Designing an Antibody Against a Biotin Carrier Domain

A lone tyrosine sits on a strand of our target, beside a proline-rich loop, offering a ring to lean on and a hydroxyl for hydrogen bonding. The target is the biotinyl-binding domain of the biotin carboxyl carrier protein of acetyl-CoA carboxylase from Chlamydia muridarum.

Its sequence: GDFIVSPLVGTFYGAPSPESPAFVKPGDIVSEDTVVCIVEAMKVMNEVKAGMAGRVEEVLITNGDPVQFGSKLFRIV

Our starting antibody Fv: VH: EVQLVQSGAEVKKPGESLKISCKGSGYNFTGFSIGWVRQMPGKGLEWMGMIVLSNSNPYYSEKFKVQVTISADKSISTAYLQWSSLKASDTAMYYCARKKSQYSYPYAYWGQGTLVTVSS VL: DIVMTQTPLSLSVTPGQPASISCRSSQSLLNIYGRNLLHWYLQKPGQSPQLLIYEASKRASGVPDRFSGSGSGTDFTLKISRVEAEDVGVYYCMQSVYTPRTFGQGTKVEIK

Predicted structure:
């Protein structure tokens, strides 16, 4: 399957707030403009969009974990 | 139940290689990162680094970046901490740890520790 | 790296009396959600560390309510309302907002 990857170096956050459900979970359908996570860099929140259409099959990263350019975040089928 | 079981204590000489292990069970191993923490005799806890299991990417504290290698074998749900050439200063207790949940922050599950003694 | 400073480094307490431990960080530990990513651990003699308090003030599962945490930003406090013999050990604060994660030096708590 295809992967949604991090476009920048930072810290992964899977929800818009700590009390909110995750942006996406396994089974969810995404489109190119669907926000799937936040990557925080230098205290700036950066919304990451799916950039492709498909179904989220797996979440590959957890809240507070570091990411690099190209780090795999979600698997899409 | 979530468990992290580490390999047994090691007595080694300076210059020898060593690979210690942390086996996770009771959860989806690839869904979490595993952190490594050192405790030198009589000293405090030091975060060494972690591995994000989903992509097998390790991340290191600058202090440990050249000294150790963090890796994993997903097929047997095991993370590793490895030295190519041990020094006496590597004598310490080594713990592995996993976060409380996928969307939480603290380490909540700890291995029992692996004591590594390096002496001539 | 974020420096975490604990005070005191050692504490001798009469059983049943309160204890208080301070942790100060070199930078704010608020994450993008406004959560304080400061956690407290107890390492009893001969044991692995155990989580006591997470996100400054939330008690971990199974932790007695005599343990409480407070603080925000850079200054945090762990309180034990009535110290018991089983509370002996070394207490560590840890931050998880930045990589690398860092611990305080530890506070050894003993019974008088």
């Amino acid at each position: 399957g295809d992967f949604i990857v991090s476009p920048l170096v930072g810290t992964f956050y899977g929800a818009p707030s700590p009390e909110s459900p995750a942006f996406v979970k396994p089974g969810d359908i995404v489109s190119e403009d669907t926000v799937v996570c936040i990557v925080e860099a230098m205290k700036v929140m950066n919304e990451v969009k799916a950039g492709m259409a498909g179904r989220v099959e797996e979440v590959l990263i957890t809240n507070g974990d570091p990411v690099q350019f190209g780090s795999k975040l979600f698997r899409i089928v | 139940e979530v468990q992290l079981v580490q390999s047994g204590a090691e007595v080694k000489k300076p210059g020898e290689s060593l690979k210690i292990s942390c086996k996770g069970s009771g959860y989806n191993f690839t869904g979490f990162s595993i952190g490594w923490v050192r405790q030198m005799p009589g000293k405090g806890l030091e975060w060494m680094g972690m591995i994000v299991l989903s992509n097998s990417n390790p991340y290191y504290s600058e202090k440990f970046k050249v000294q150790v290698t963090i890796s994993a074998d997903k097929s047997i749900s095991t993370a590793y901490l490895q030295w190519s050439s041990l020094k006496a200063s590597d004598t310490a207790m080594y713990y592995c740890a996993r976060k409380k949940s996928q969307y939480s922050y603290p380490y909540a599950y700890w291995g029992q520790g692996t004591l590594v003694t390096v002496s001539s | 790296d974020i420096v975490m400073t604990q005070t005191p480094l050692s504490l001798s307490v009469t059983p049943g009396q309160p204890a208080s431990i301070s942790c100060r960080s070199s930078q704010s530990l608020l994450n993008i959600y406004g959560r304080n990513l400061l956690h407290w651990y107890l390492q009893k003699p001969g044991q692995s560390p155990q989580l006591l308090i997470y996100e400054a003030s939330k008690r971990a599962s199974g932790v007695p309510d005599r343990f409480s945490g407070s603080g925000s930003g850079t200054d945090f406090t762990l309180k034990i309302s009535r110290v018991e013999a089983e509370d002996v050990g070394v207490y560590y604060c840890m931050q998880s907002v930045y990589t690398p994660r860092t611990f305080g030096q530890g506070t050894k708590v003993e019974i008088k």

Numbering is sequential along each chain. Every structure and outcome here is computed, with each mutation's effect inferred from a predicted interface rather than measured. Each round alters the current lead, the best design so far.

Heavy-chain Asn55 grazes target Ser71 and Lys72, while light-chain Arg35 rests on target Pro18 and forms a salt bridge with Glu19. Imagine changing Asn55 to Glu and Arg35 to Lys: how would affinity compare? It is predicted to be higher, and this becomes the current lead. Glu55 hydrogen-bonds to Ser71, and Lys35 keeps Pro18 without the salt bridge. The new bond may help, but the two mutations cannot be separated.

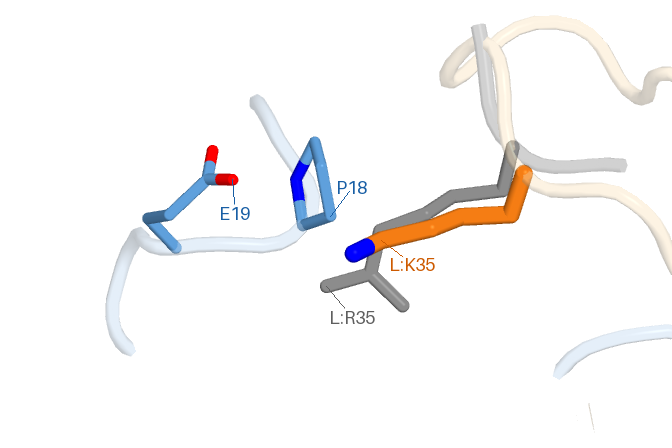
Light-chain Arg35 to Lys near target Pro18 and Glu19, with the old side chain gray, the new one orange and target residues blue. These views use one predicted model apiece and draw its polar contacts as dashes; the description keeps to bonds found in a majority of the models.

Light-chain Tyr33 lies against target Tyr13, Ser17 and Pro18 and hydrogen-bonds to the Ala15 backbone. Would binding be better or worse after Tyr33 to Trp, together with heavy-chain Glu55 to Asn at the Ser71 contact? Worse, the prediction says. Asn55 still bonds to Ser71. Trp33 adds target Pro16 and Met45 but loses the Ala15 bond, and light-chain Ile32 leaves Tyr13, so the larger ring may sit awkwardly in this particular design.

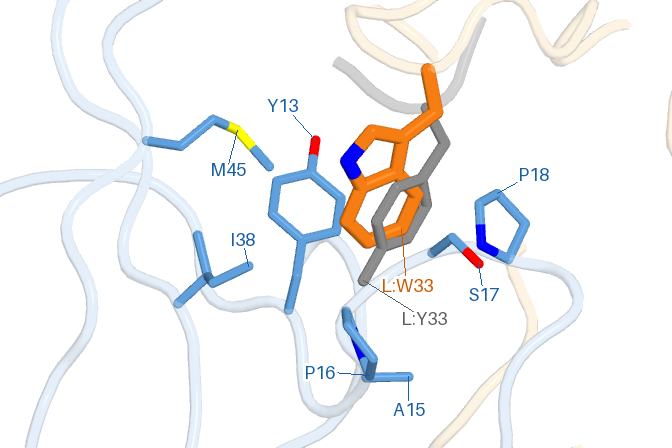
Light-chain Tyr33 to Trp, with target Tyr13, Ala15 through Pro18, and Met45.

Heavy-chain Met50 touches target Pro66, and light-chain Lys35 touches target Pro18. Does a variant with Met50 to Leu and Lys35 to Arg outperform the current lead? As modelled, it probably underperforms. Both proline contacts survive and the Glu19 salt bridge returns, but hydrogen bonds to target Glu58, Leu60 and Ser71 disappear, while heavy-chain Glu55 turns to Lys72. Those losses may outweigh the new charge pairs.

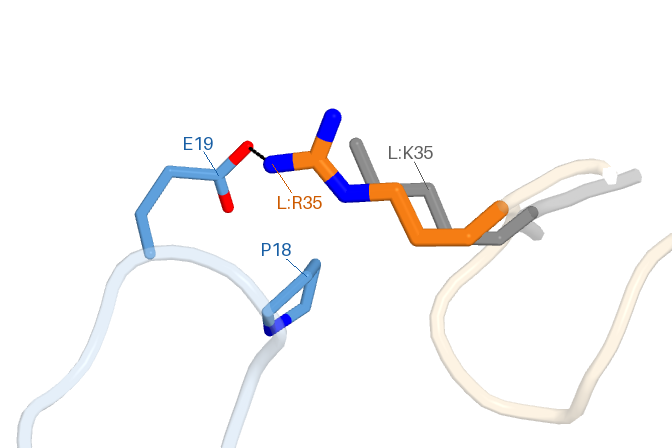
Light-chain Lys35 to Arg, with target Pro18 and Glu19.

In CDR-H2, heavy-chain Val52 only brushes target Ile61 and Pro66, while Ser54 bonds to the backbone of target Leu60 and Lys72. Do Val52 to Ile and Ser54 to Gly make a better, worse or equivalent binder? Equivalent, by prediction, so neither is kept. Ile52 fits against target Ile61, Asp65 and Pro66, while Gly54 gives up both bonds. Added packing may offset lost polar contacts.

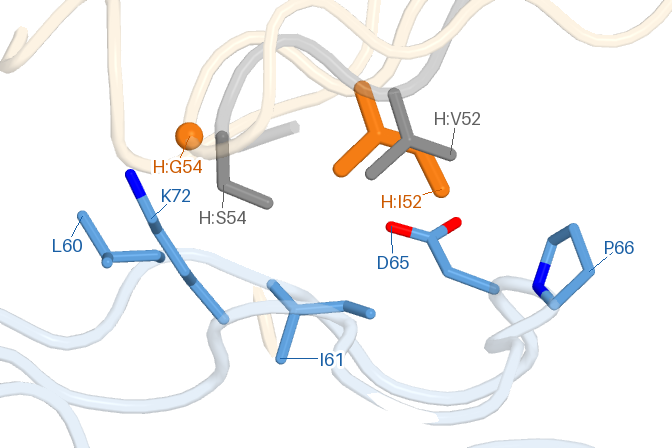
Heavy-chain Val52 to Ile and Ser54 to Gly, with target Leu60, Ile61, Asp65, Pro66 and Lys72.

Heavy-chain Tyr103 touches target Ala22 and makes a backbone hydrogen bond with Asn63. Would Tyr103 to Asn, with light-chain Tyr33 to Trp beside target Tyr13 and Pro18, bind less well? No, it is expected to bind about as well, and the current lead stays. Asn103 bonds to Asn63, and Trp33 spreads along the target loop, bonding to the Ala15 and Pro16 backbone. CDR-H1 loses contacts with target Glu58, Thr62 and Asp65, perhaps cancelling the gain.

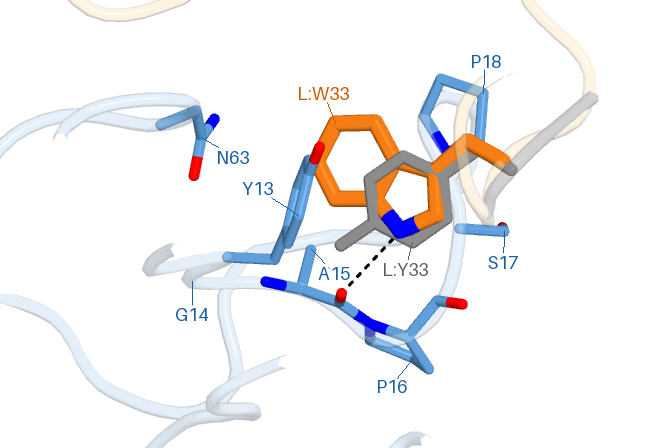
Light-chain Tyr33 to Trp, with target Tyr13 through Pro18 and Asn63.

Light-chain Ile32 nestles among target Tyr13, Glu40 and Met45, while its neighbour Tyr33 covers the Pro18 loop. Picture Ile32 to Tyr and Tyr33 to Lys: what happens to affinity? It is predicted to fall sharply, and the antibody can no longer be placed reliably. Plausibly a tyrosine crowds the strands, or a flexible lysine cannot replace a flat ring.

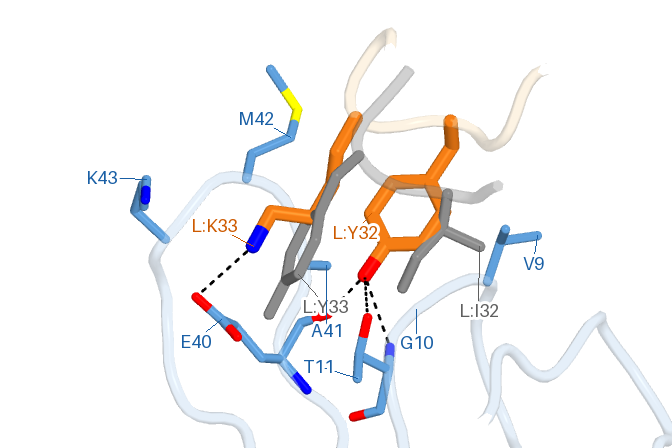
Light-chain Ile32 to Tyr and Tyr33 to Lys, with the old binder overlaid on the new pose near target Val9 through Thr11 and Glu40 through Lys43.

Heavy-chain Lys100 has no lasting contact with the target. Is binding better or worse after Lys100 to Gly, paired with light-chain Tyr33 to Trp on the Pro18 loop? Neither: it is computed to be similar, and the current lead stands. Trp33 bonds to the backbone of target Ala15 and Pro16, but CDR-H1 again lets go of Glu58, Thr62 and Asp65, suggesting the same trade.

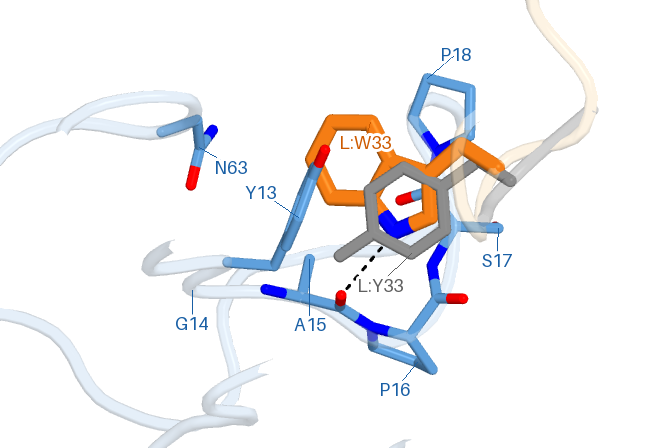
Light-chain Tyr33 to Trp beside target Tyr13 through Pro18 and Asn63.

Heavy-chain Asn28 hydrogen-bonds to target Glu58, whereas heavy-chain Ser101 has no regular partner on the target. Can we say that Asn28 to Ser with Ser101 to Gly beats the current lead? No, it is predicted to fall slightly short. Ser28 hardly reaches Glu58, and heavy-chain Thr30 loses its bond there too. A looser hold on that strand could explain the small cost.

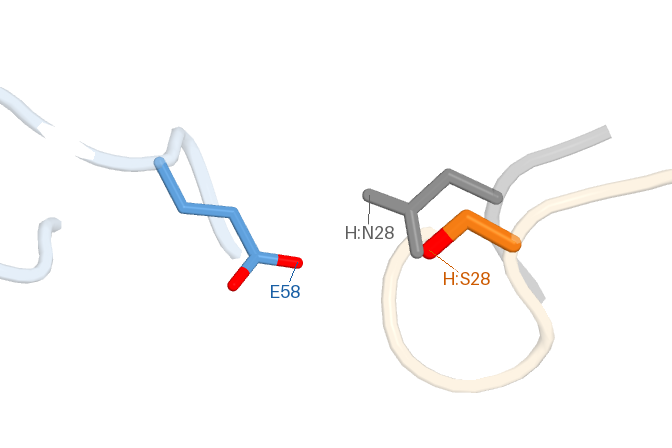
Heavy-chain Asn28 to Ser, with target Glu58.

Heavy-chain Thr30 bonds to target Glu58, and heavy-chain Tyr59 lies over target Pro66 and Gln68. How do you rate Thr30 to Lys with Tyr59 to Asn: better, worse or equivalent? Far worse in the prediction, with no dependable arrangement to inspect. Stripping the ring from Pro66 is a plausible cause, though the lysine may share the blame.

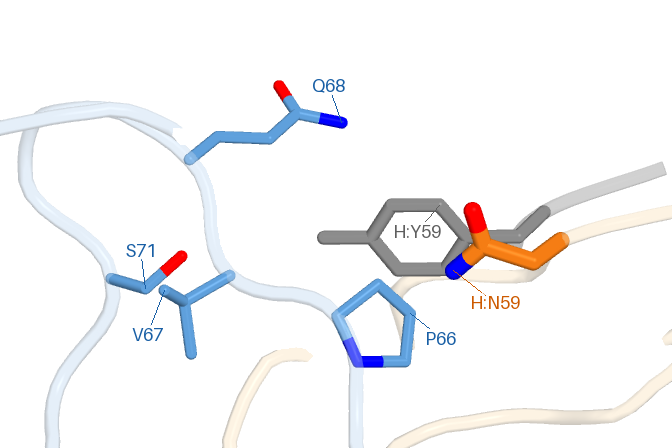
Heavy-chain Tyr59 to Asn, with target Pro66, Val67, Gln68 and Ser71.

Heavy-chain Ser33 and Glu55 hydrogen-bond to target Asp65 and Ser71, respectively. Would Ser33 to Lys with Glu55 to Leu bind less well? Yes, far less well by prediction, and the pose is uncertain. Lysine near an aspartate sounds attractive, but it may not fit a serine's space, and leucine's side chain cannot hydrogen-bond.

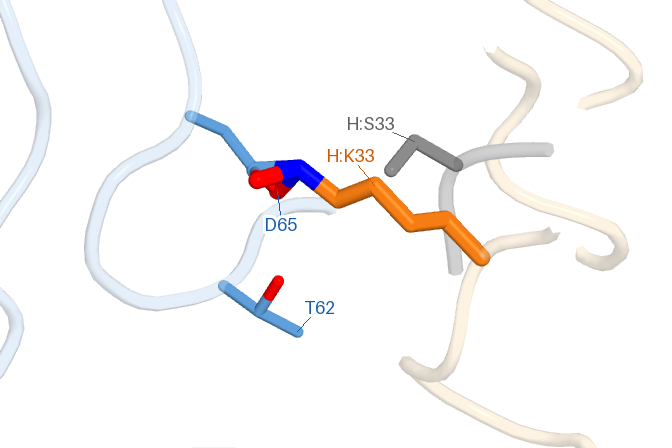
Heavy-chain Ser33 to Lys, with target Thr62 and Asp65.

Heavy-chain Tyr105 contacts target Tyr13 and Asn63. Recall that heavy-chain Val52 skims Ile61 and Pro66, heavy-chain Glu55 bonds to Ser71, and light-chain Tyr33 covers the Pro18 loop. Imagine Val52 to Ile, Glu55 to Asn, Tyr105 to Phe and Tyr33 to Trp together: how would affinity compare? It is predicted to be higher, and all four enter the current lead.

Ile52 meets target Asp65, Asn55 only grazes the surface, and Phe105 adds target Gly64. Trp33 reaches Asn63 while keeping the Ala15 bond. Only Phe105 is untried, and shedding its hydroxyl might let both rings settle around Tyr13 and Asn63. The combination is also new, however, so no single mutation earns the credit.

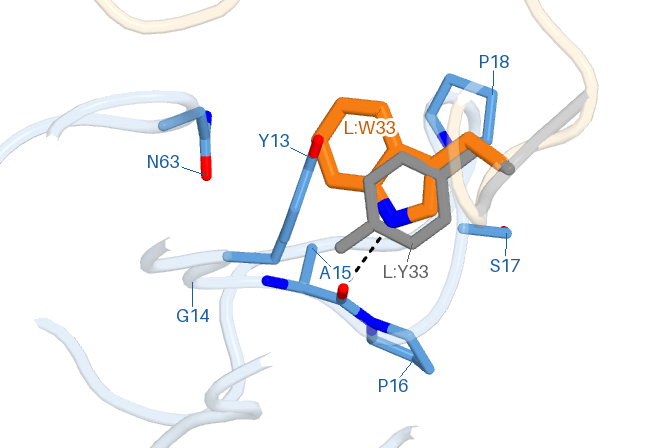
Light-chain Tyr33 to Trp alongside target Tyr13 through Pro18 and Asn63.

Heavy-chain Gly31 scarcely meets target Thr62, and heavy-chain Tyr59 covers Pro66 and Gln68. Better or worse after Gly31 to Ser and Tyr59 to Ile? Neither, as predicted binding is similar, and the pair is set aside. Ser31 stays marginal, while Ile59 keeps Pro66 but loses Gln68. Compared with the asparagine variant, this suggests that nonpolar bulk may suffice over the proline.

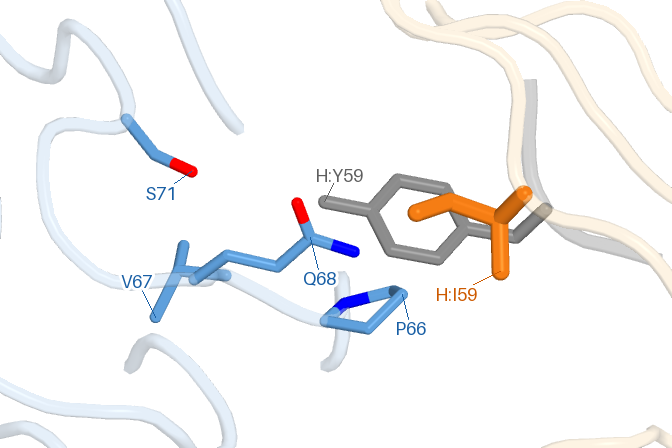
Heavy-chain Tyr59 to Ile, with target Pro66, Val67, Gln68 and Ser71.

Heavy-chain Met50 rests on target Pro66, and light-chain Arg101 bonds to the backbone of target Gly64. Does Met50 to Tyr with Arg101 to Asn outperform the current lead? No, it is predicted to do far worse, yielding no trustworthy complex. A rigid ring may crowd Pro66, or asparagine may be too short to reach Gly64.

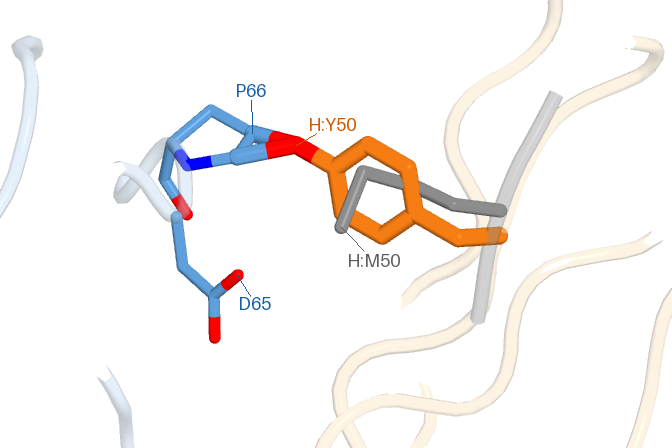
Heavy-chain Met50 to Tyr, with target Asp65 and Pro66.

Heavy-chain Phe105 and light-chain Trp33 both press on target Tyr13 and Asn63. What of Phe105 to Asn with Trp33 to Leu: better, worse or equivalent? Far worse as computed, with the binding geometry unresolved. Removing two aromatic rings at once probably leaves their shared patch poorly covered.

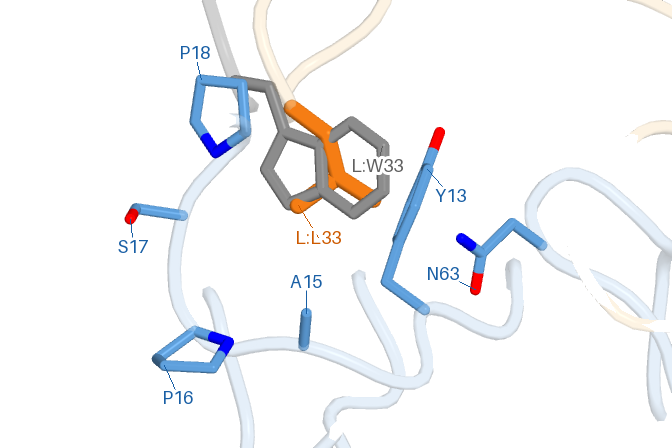
Light-chain Trp33 to Leu, with target Tyr13, Ala15 through Pro18, and Asn63.

Heavy-chain Ser54 touches target Leu60 and bonds to its backbone, while light-chain Lys35 leans on Pro18. Would Ser54 to Gly with Lys35 to Leu bind less well? No, it is predicted to bind far better, and both are carried forward. Gly54 just brushes Leu60, and Leu35 keeps Pro18. New hydrogen bonds join heavy-chain Tyr59 to target Pro66, and light-chain Leu30 and Trp33 to target Lys43 and Pro16. Leucine may suit the nonpolar proline better than a charged residue, and glycine may let CDR-H2 settle, though its earlier pairing brought no gain.

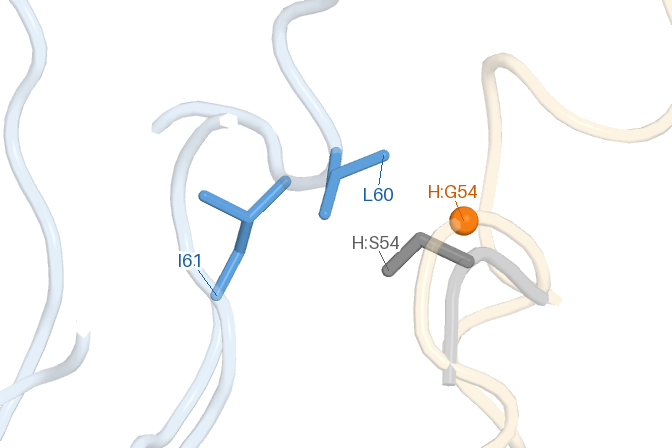
Heavy-chain Ser54 to Gly, with target Leu60 and Ile61.

Heavy-chain Asn55 and Asn57 now hydrogen-bond to target Lys72 and Ser71, and light-chain Asn31 and Tyr98 to target Tyr13 and Lys43. Suppose we make Asn55 to Trp, Asn57 to Gln, Asn31 to Tyr and Tyr98 to Met: where does affinity go? Far lower, the prediction says, with no convincing placement. Four polar contacts are disturbed and three side chains enlarged, so lost bonds and crowding are both candidates.

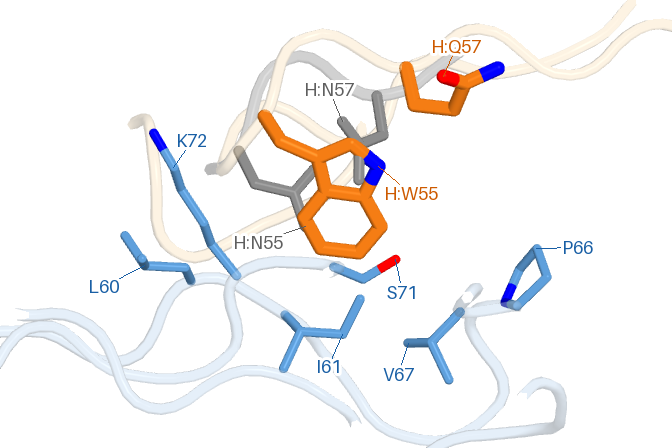
Heavy-chain Asn55 to Trp and Asn57 to Gln, with target Leu60, Ile61, Pro66, Val67, Ser71 and Lys72.

Heavy-chain Asn57 bonds to target Ser71, while heavy-chain Pro106 makes no consistent target contact. Is binding better or worse after Asn57 to Glu and Pro106 to Ala? Slightly better, by prediction, and both are kept. Glu57 retains the bond and also nestles against Ser71. Its longer reach may help, or Ala106 may act indirectly on the shape of CDR-H3.

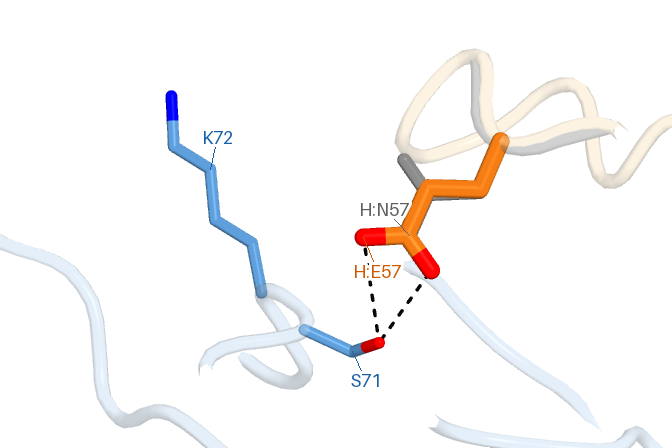
Heavy-chain Asn57 to Glu, with target Ser71 and Lys72.

This is the best design overall, predicted to bind far better than the start through a confidently modelled interface. It carries heavy-chain Val52 to Ile, Ser54 to Gly, Asn57 to Glu, Tyr105 to Phe and Pro106 to Ala, with light-chain Tyr33 to Trp and Arg35 to Leu.

Its sequence: VH: EVQLVQSGAEVKKPGESLKISCKGSGYNFTGFSIGWVRQMPGKGLEWMGMIILGNSEPYYSEKFKVQVTISADKSISTAYLQWSSLKASDTAMYYCARKKSQYSFAYAYWGQGTLVTVSS VL: DIVMTQTPLSLSVTPGQPASISCRSSQSLLNIWGLNLLHWYLQKPGQSPQLLIYEASKRASGVPDRFSGSGSGTDFTLKISRVEAEDVGVYYCMQSVYTPRTFGQGTKVEIK

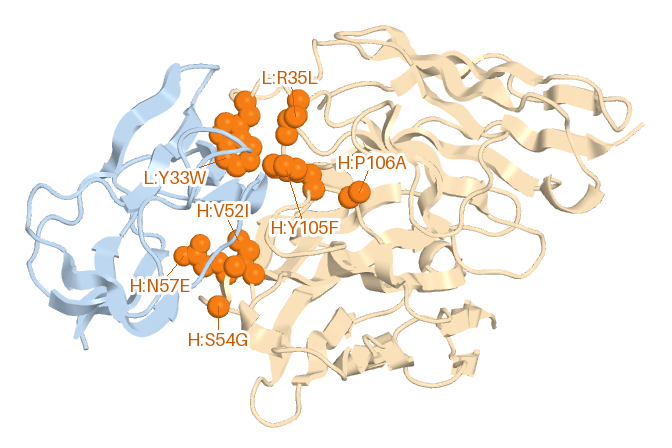
The final complex, with the target pale blue, the binder pale orange and side chains that differ from the start as orange spheres.

So what does this target want? Around its Tyr13, Asn63 and Pro18, the predictions favor aromatic rings at light-chain 33 and heavy-chain 105, flanked by aliphatic light-chain Ile32 and Leu35. Over target Pro66 they favor nonpolar cover from heavy-chain Met50, Ile52 and Tyr59, with isoleucine tolerated at 59. The favored design also keeps long hydrogen-bond donors, heavy-chain Lys99 and light-chain Arg101, for target Thr62 through Gly64. At the edges, polar heavy-chain Asn55 and Glu57 meet target Lys72 and Ser71, and light-chain Asn31 and Tyr98 meet target Tyr13 and Lys43.

A salt bridge to target Glu19 and a hydrogen bond to Leu60 appear dispensable. Although mutations always come in groups here, the predictions argue against removing the rings near Tyr13, leaving a small polar residue over Pro66, or forcing bulk into heavy-chain 33, 50 and 55 or light-chain 31 and 32.